Nanobody design against a bacterial DUF433 protein

The target is a bacterial protein containing a DUF433 domain. Its site combines helical surfaces with neighboring loops, offering hydrophobic side chains, polar groups and exposed backbone.

Target sequence: MPTVQRSIRIQEKTFREIEQIVRESGKEFSAVTNELLEEAVRMQRCSGIVFSEGTAGRRARIAGTGIEVWEVIGAYKSVNKDFNRLQKAYHWLTGQQLRSAVGYYRAYPEEIDRLIKQNEELTREDVHKRYPFLVRGSR

Starting nanobody: QVQLQESGGGLVQAGGSLRLSCAASGSIAGALLMTWYRQAPGKQREWVATMLQSGRTNYASSVEGRFTLSRDNAKNTVYLQMNSLKPEDTAVYYCNLFIQGVHYWGQGTQVTVSS

The two are predicted to dock like this:
Amino acid sequence: MPTVQRSIRIQEKTFREIEQIVRESGKEFSAVTNELLEEAVRMQRCSGIVFSEGTAGRRARIAGTGIEVWEVIGAYKSVNKDFNRLQKAYHWLTGQQLRSAVGYYRAYPEEIDRLIKQNEELTREDVHKRYPFLVRGSR
Amino acid sequence: QVQLQESGGGLVQAGGSLRLSCAASGSIAGALLMTWYRQAPGKQREWVATMLQSGRTNYASSVEGRFTLSRDNAKNTVYLQMNSLKPEDTAVYYCNLFIQGVHYWGQGTQVTVSS
Repeated sequence: MPTVQRSIRIQEKTFREIEQIVRESGKEFSAVTNELLEEAVRMQRCSGIVFSEGTAGRRARIAGTGIEVWEVIGAYKSVNKDFNRLQKAYHWLTGQQLRSAVGYYRAYPEEIDRLIKQNEELTREDVHKRYPFLVRGSR
Repeated sequence: QVQLQESGGGLVQAGGSLRLSCAASGSIAGALLMTWYRQAPGKQREWVATMLQSGRTNYASSVEGRFTLSRDNAKNTVYLQMNSLKPEDTAVYYCNLFIQGVHYWGQGTQVTVSS
């Protein structure tokens, strides 16, 4: 994608902290900085959401829980977006925690739909490898 | 339809351990939530622990640190390792899988912890 160039001054302490992340991750400075900026913008727009490393990169999670947004939204869709049924399935979470996940999905639906689809594809492949004689419903 | 069979319950002395198994008749790879509940005589069913499809686990405060969820997708089985058992853990333990918006339940397995 498209990028833009702008010059900024970074406070020295902040710059050193970014450089430490660069050294620890092995990523390029611009990659780390772009990730941090994007996540900060998304957290400004979407309360109750944090980002942390997952198997396929950094993923949005409900703060304080470690639960990834795409998992919750997958469940939400499976109950035809009935919030009360979602809440019953995730009864140990608050309604606000679940609404944070729904709010993030409304802001970034393409990201979340892609992750749900990826998970569905991996699950289907695993079933077909283990049970090649089984026929699941059409997709 | 997925059918579930719990096993591994029994009588154990306080401080002991048991491992419960929940064997499914089909693949558990598509389960969004894999949950254990328990019900003591005369009490309401109580949530014990849940594993998400990602493998992340959540525990009721009464069992955290003593109970551990795991799964074996090759055997289509969910496990509950119960350590440091207390008489208060005495109950029928039920397995529940949440697959494509549907909850599947087993018949339960009795755990009795003697003092």

All structures and binding outcomes here come from a model, and none has been measured. Numbering runs sequentially along each chain, with no antibody scheme. Every swap is made in the nanobody, and each design is built on and compared with the current lead, initially the starting sequence.

Swapping glutamine 53 to asparagine and phenylalanine 98 to leucine is predicted to weaken binding greatly. Gln53 in CDR2 hydrogen-bonds to target Asn119 and Thr123, while Phe98 in CDR3 rests against target Val79 and Ala89. Both replacements are smaller and may fall short, but the model cannot place this variant reliably.

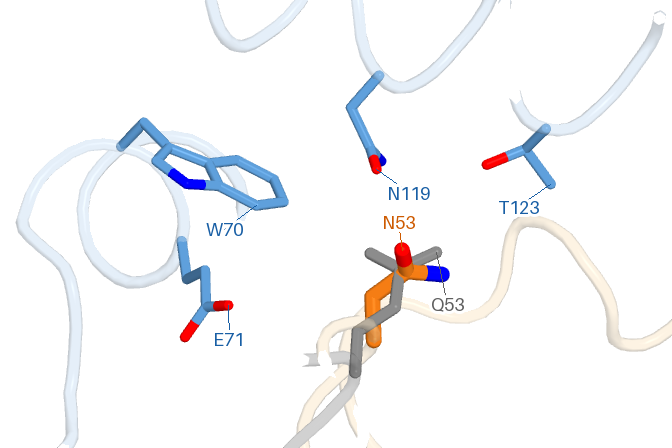
Glutamine 53 to asparagine near target Asn119 and Thr123, with the old side chain gray, the new one orange and target residues blue. In every panel, a dashed line is a polar contact in that particular model; the text follows the consensus of the predictions, so the two can differ.

Glutamine 53 to arginine with glutamine 100 to serine ranks far worse. The first swap puts a long, charged side chain in place of a neutral hydrogen-bonding one, and the second shortens a CDR3 residue that only grazes target Ser78. No dependable pose emerges.

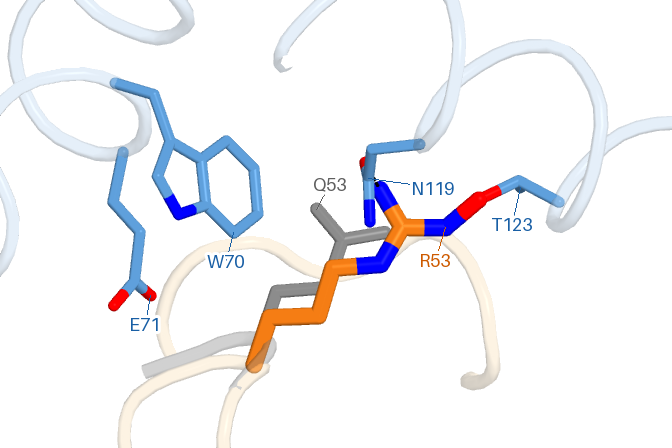
Glutamine 53 to arginine near target Trp70, Glu71, Asn119 and Thr123.

With glutamine 53 to arginine alone, the nanobody is much less likely to bind, by the model. Its placement is again uncertain, so this swap does harm without any change at 100. Since asparagine also appears in a poor design, glutamine's length and neutrality may both suit this spot.

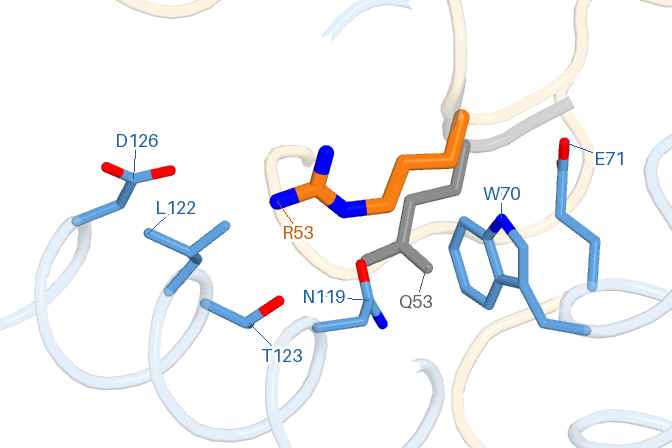
Glutamine 53 to arginine beside target Asn119, Leu122, Thr123 and Asp126.

Alanine 29 to histidine plus serine 54 to arginine is predicted to destabilize the complex severely. Ala29 in CDR1 just brushes target Thr123 and Asp126, whereas Ser54 in CDR2 hydrogen-bonds to target Glu71 through both backbone and side chain. Arginine may be too bulky there despite its complementary charge, though the pose is unreliable and the swaps cannot be separated.

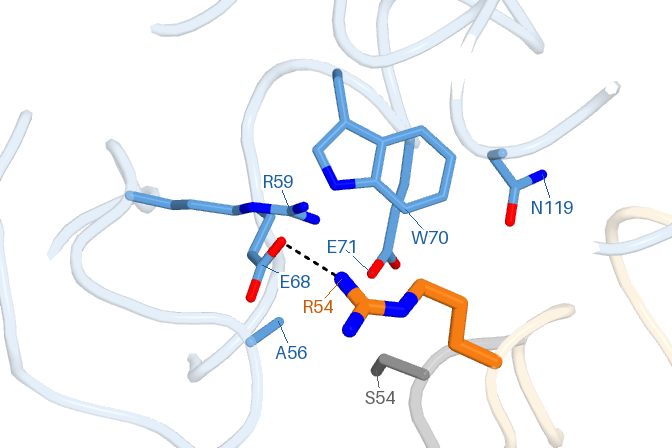
Serine 54 to arginine near target Arg59, Glu68 and Glu71.

Threonine 50 to leucine ranks worse. Thr50 in CDR2 lies against target Trp92, and the variant has no trustworthy pose. Leucine is more hydrophobic but also larger, so space beside the indole ring may be limited.

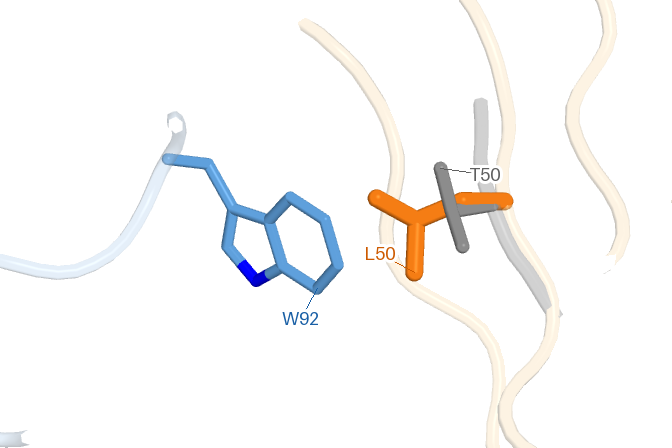
Threonine 50 to leucine beside target Trp92, with the variant overlaid on the earlier design's pose.

Leucine 32 to tyrosine together with asparagine 58 to tyrosine is predicted to strengthen binding. In CDR1, Leu32 touches target Ala75, and Tyr32 adds contact with Gly74 and a hydrogen bond to its backbone. In CDR2, Asn58 touches target Trp92, and Tyr58 also reaches Ile67 and Thr65, bonding to the latter's backbone. Each tyrosine offers a broad ring and a hydroxyl, so either could explain the gain. Both enter the current lead.

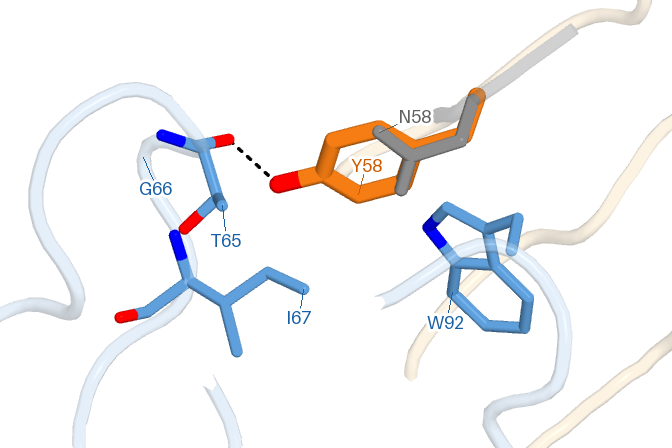
Asparagine 58 to tyrosine with target Thr65, Gly66, Ile67 and Trp92.

The design with leucine 52 to valine and histidine 103 to phenylalanine is superior by the score. Val52 in CDR2 keeps leucine's contacts with target Ile67, Glu71 and Trp92, while Phe103 in CDR3 settles against target Ala89, which histidine only skims. Binder Gln53 loses its bond to target Asn119 but now lies against Trp70 and Glu71, and binder Leu33 reaches target Trp92. A snugger nonpolar fit may be responsible, and both swaps are kept.

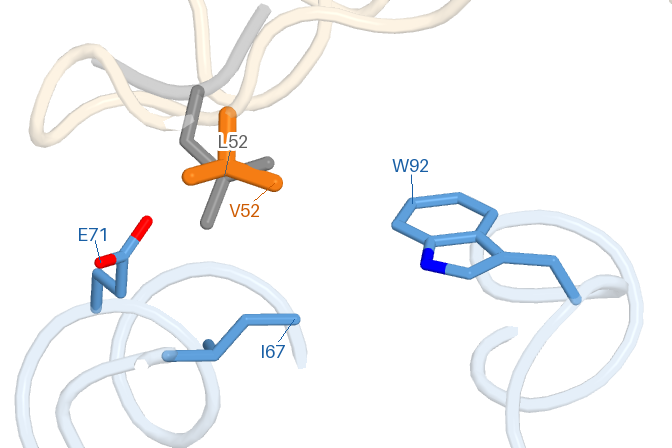
Leucine 52 to valine with target Ile67, Glu71 and Trp92.

Changing serine 54 to aspartate and arginine 56 to isoleucine makes binding far less likely, by the model. Aspartate brings a negative charge to where serine bonds with target Glu71, and isoleucine replaces a CDR2 arginine touching target Gly66. Repulsion is a plausible cause, but there is no reliable pose to confirm it.

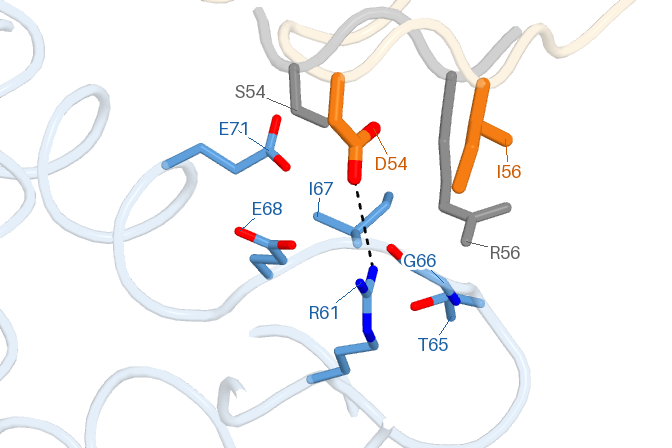
Serine 54 to aspartate and arginine 56 to isoleucine near target Gly66, Glu68 and Glu71.

Leucine 33 to isoleucine with glutamine 100 to arginine is markedly inferior by the score. Ile33 in CDR1 still meets target Ala89, Tyr90 and Trp92, and Arg100 still only grazes target Ser78. However, binder Tyr32 loses its hydrogen bond and its contacts with target Gly74 and Ala75. New contacts from binder Asn76 to target Arg130 and binder Phe103 to target Lys88 apparently do not compensate. Branching next to the backbone at 33 may disturb its neighbor.

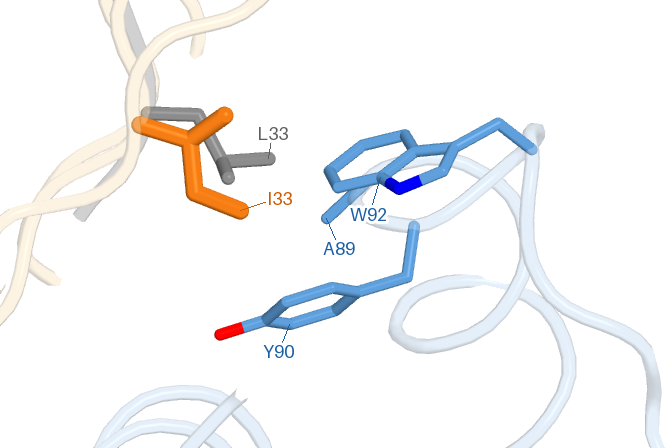
Leucine 33 to isoleucine with target Ala89, Tyr90 and Trp92.

Tyrosine 58 to tryptophan and phenylalanine 103 to leucine together rank much worse. Tryptophan lacks the hydroxyl that bonds to the backbone of target Thr65, and leucine removes the ring lying on target Ala89. Either loss could matter, as the model finds no convincing placement.

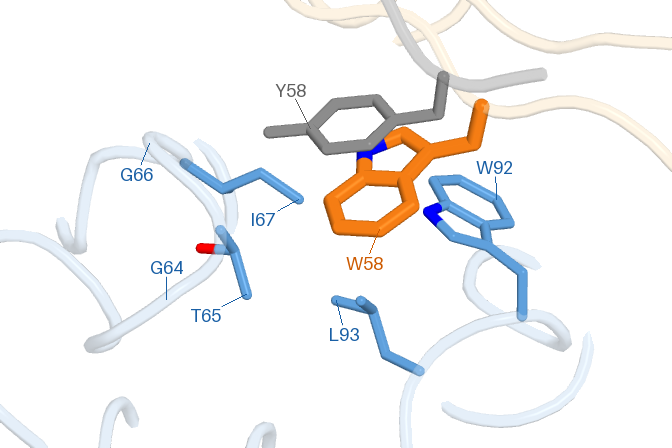
Tyrosine 58 to tryptophan near target Thr65, Ile67 and Trp92.

Arginine 56 to serine is predicted to stabilize the complex. Both residues touch target Gly66, but now binder Ser54 and Tyr58 both bond to that glycine's backbone, with Tyr58 letting go of target Thr65. Binder Leu33 also leaves target Trp92. A small, neutral residue may let CDR2 settle against this loop, and it removes a positive charge that sits near target Arg61 in the starting design. Ser56 joins the current lead.

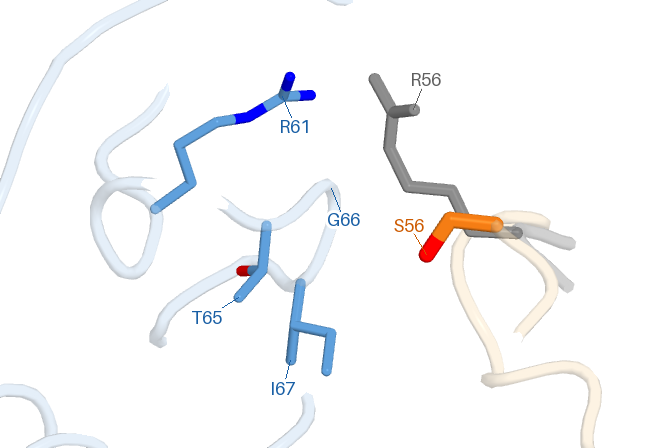
Arginine 56 to serine with target Arg61, Thr65, Gly66 and Ile67.

Predicted binding weakens sharply with alanine 29 to leucine and phenylalanine 98 to tyrosine. Leu29 gains contact with target Leu122 and Asp126. Tyr98 hydrogen-bonds to target Ser78 and the backbone of Ala75, but leaves phenylalanine's nonpolar partners, Val79 and Ala89. Binder Tyr32 and Gly101 also lose their bonds to target Gly74 and Arg85, respectively. The new contacts seem to come at the expense of more useful ones.

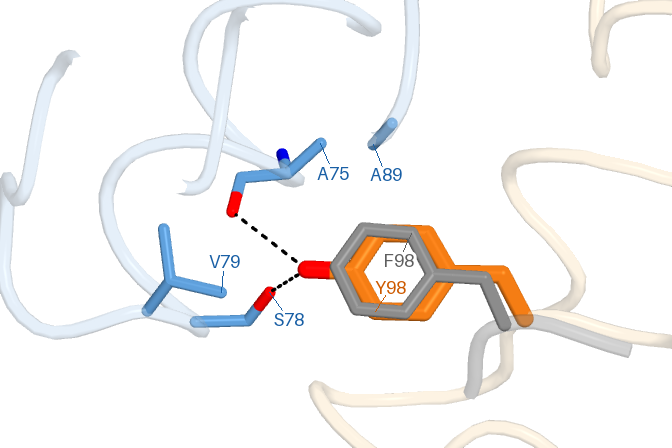
Phenylalanine 98 to tyrosine with target Ala75, Ser78, Val79 and Ala89.

Serine 56 to lysine ranks worse. Lysine still touches target Gly66, but binder Ser54 and Tyr58 lose their bonds to it, and Tyr58 returns to target Thr65. This echoes the arrangement with arginine, suggesting that a long, positive side chain fits poorly here.

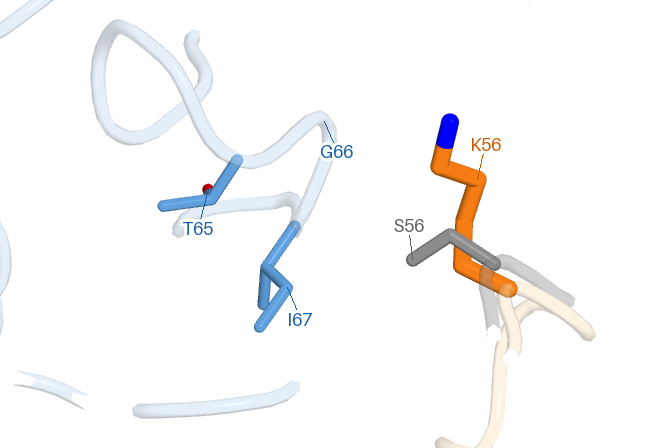
Serine 56 to lysine with target Thr65, Gly66 and Ile67.

Pairing valine 52 to phenylalanine with tyrosine 58 to phenylalanine is predicted to destabilize the complex substantially. Phe52 trades contact with target Glu71 for Tyr90. Phe58, lacking a hydroxyl, loses the bond to target Gly66 and the contact with Ile67, keeping only Trp92. Binder Ser54 also loses its bond to target Gly66, although binder Tyr37 gains one to target His91. Extra bulk at 52 or the missing hydroxyl could be responsible.

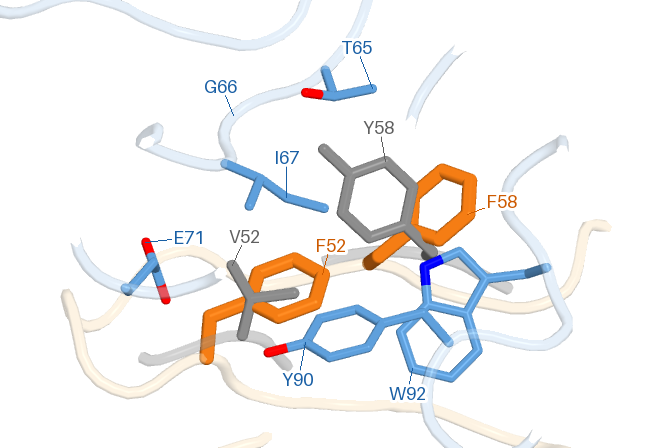
Valine 52 to phenylalanine and tyrosine 58 to phenylalanine with target Gly66, Ile67, Tyr90 and Trp92.

Tyrosine 32 to lysine alongside phenylalanine 98 to isoleucine is far inferior by the score. The swaps remove one ring covering target Gly74, Ala75 and Ser78 and another covering Val79 and Ala89. The pose is uncertain, but these small target residues may be best covered by broad, flat side chains.

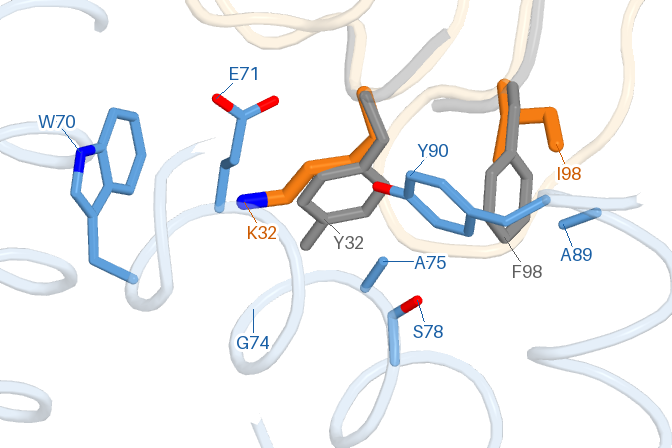
Tyrosine 32 to lysine and phenylalanine 98 to isoleucine near target Gly74, Ala75 and Ala89, overlaid on the earlier design's pose.

Alanine 29 to tyrosine with phenylalanine 98 to isoleucine leaves the nanobody much less likely to bind, by the model. Tyrosine adds bulk where alanine just brushes target Thr123, and isoleucine again removes the ring from target Val79 and Ala89. No reliable pose results. Every design replacing Phe98 fares badly, though each carries a second swap.

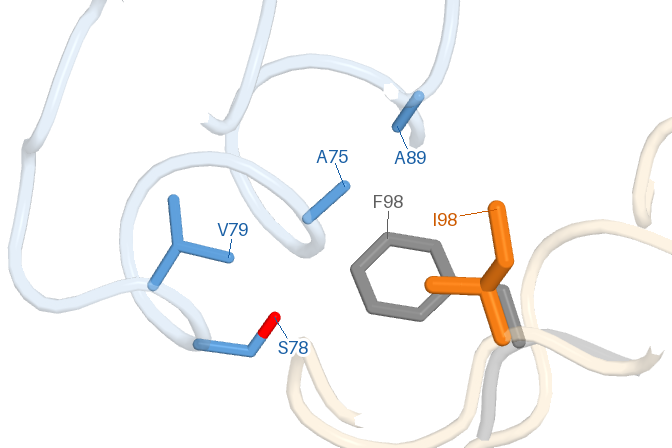
Phenylalanine 98 to isoleucine near target Val79 and Ala89.

The best design carries Tyr32, Val52, Ser56, Tyr58 and Phe103. It ranks far better than the start, and the model is confident in its interface.

Final nanobody: QVQLQESGGGLVQAGGSLRLSCAASGSIAGAYLMTWYRQAPGKQREWVATMVQSGSTYYASSVEGRFTLSRDNAKNTVYLQMNSLKPEDTAVYYCNLFIQGVFYWGQGTQVTVSS

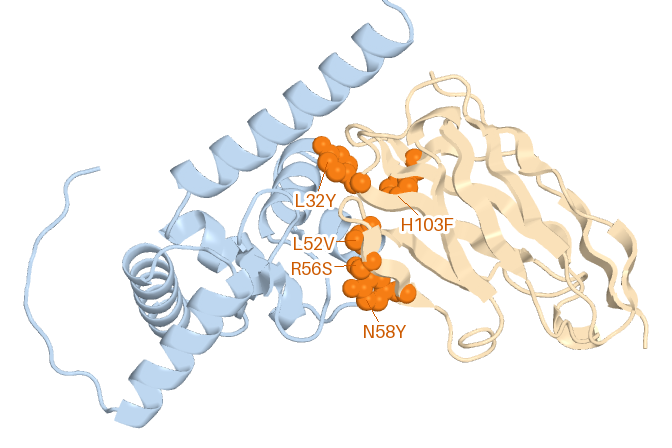
The final complex, with the target pale blue, the nanobody pale orange and the changed side chains as orange spheres.

The predictions favor compact binder residues, Thr50 and Val52, against target Trp92, with framework Trp47 alongside. Target Gly66 and Glu71 call for hydrogen bonds, supplied by binder Ser54 and, at Gly66, by Tyr58, with Gln53 and a small, neutral Ser56 nearby. Across the target surface from Gly74 to Ala89, the favored binder residues are tyrosine at 32, leucine at 33 and phenylalanine at 98 and 103, with the backbone of Gly101 bonding to target Ser78 and Arg85.

Single swaps argue against arginine at 53, leucine at 50 and long, positive side chains at 56. Paired swaps suggest, less firmly, avoiding charge at 54, bulk at 29 or 52, isoleucine at 33, and replacement of Tyr32, Tyr58 or Phe98.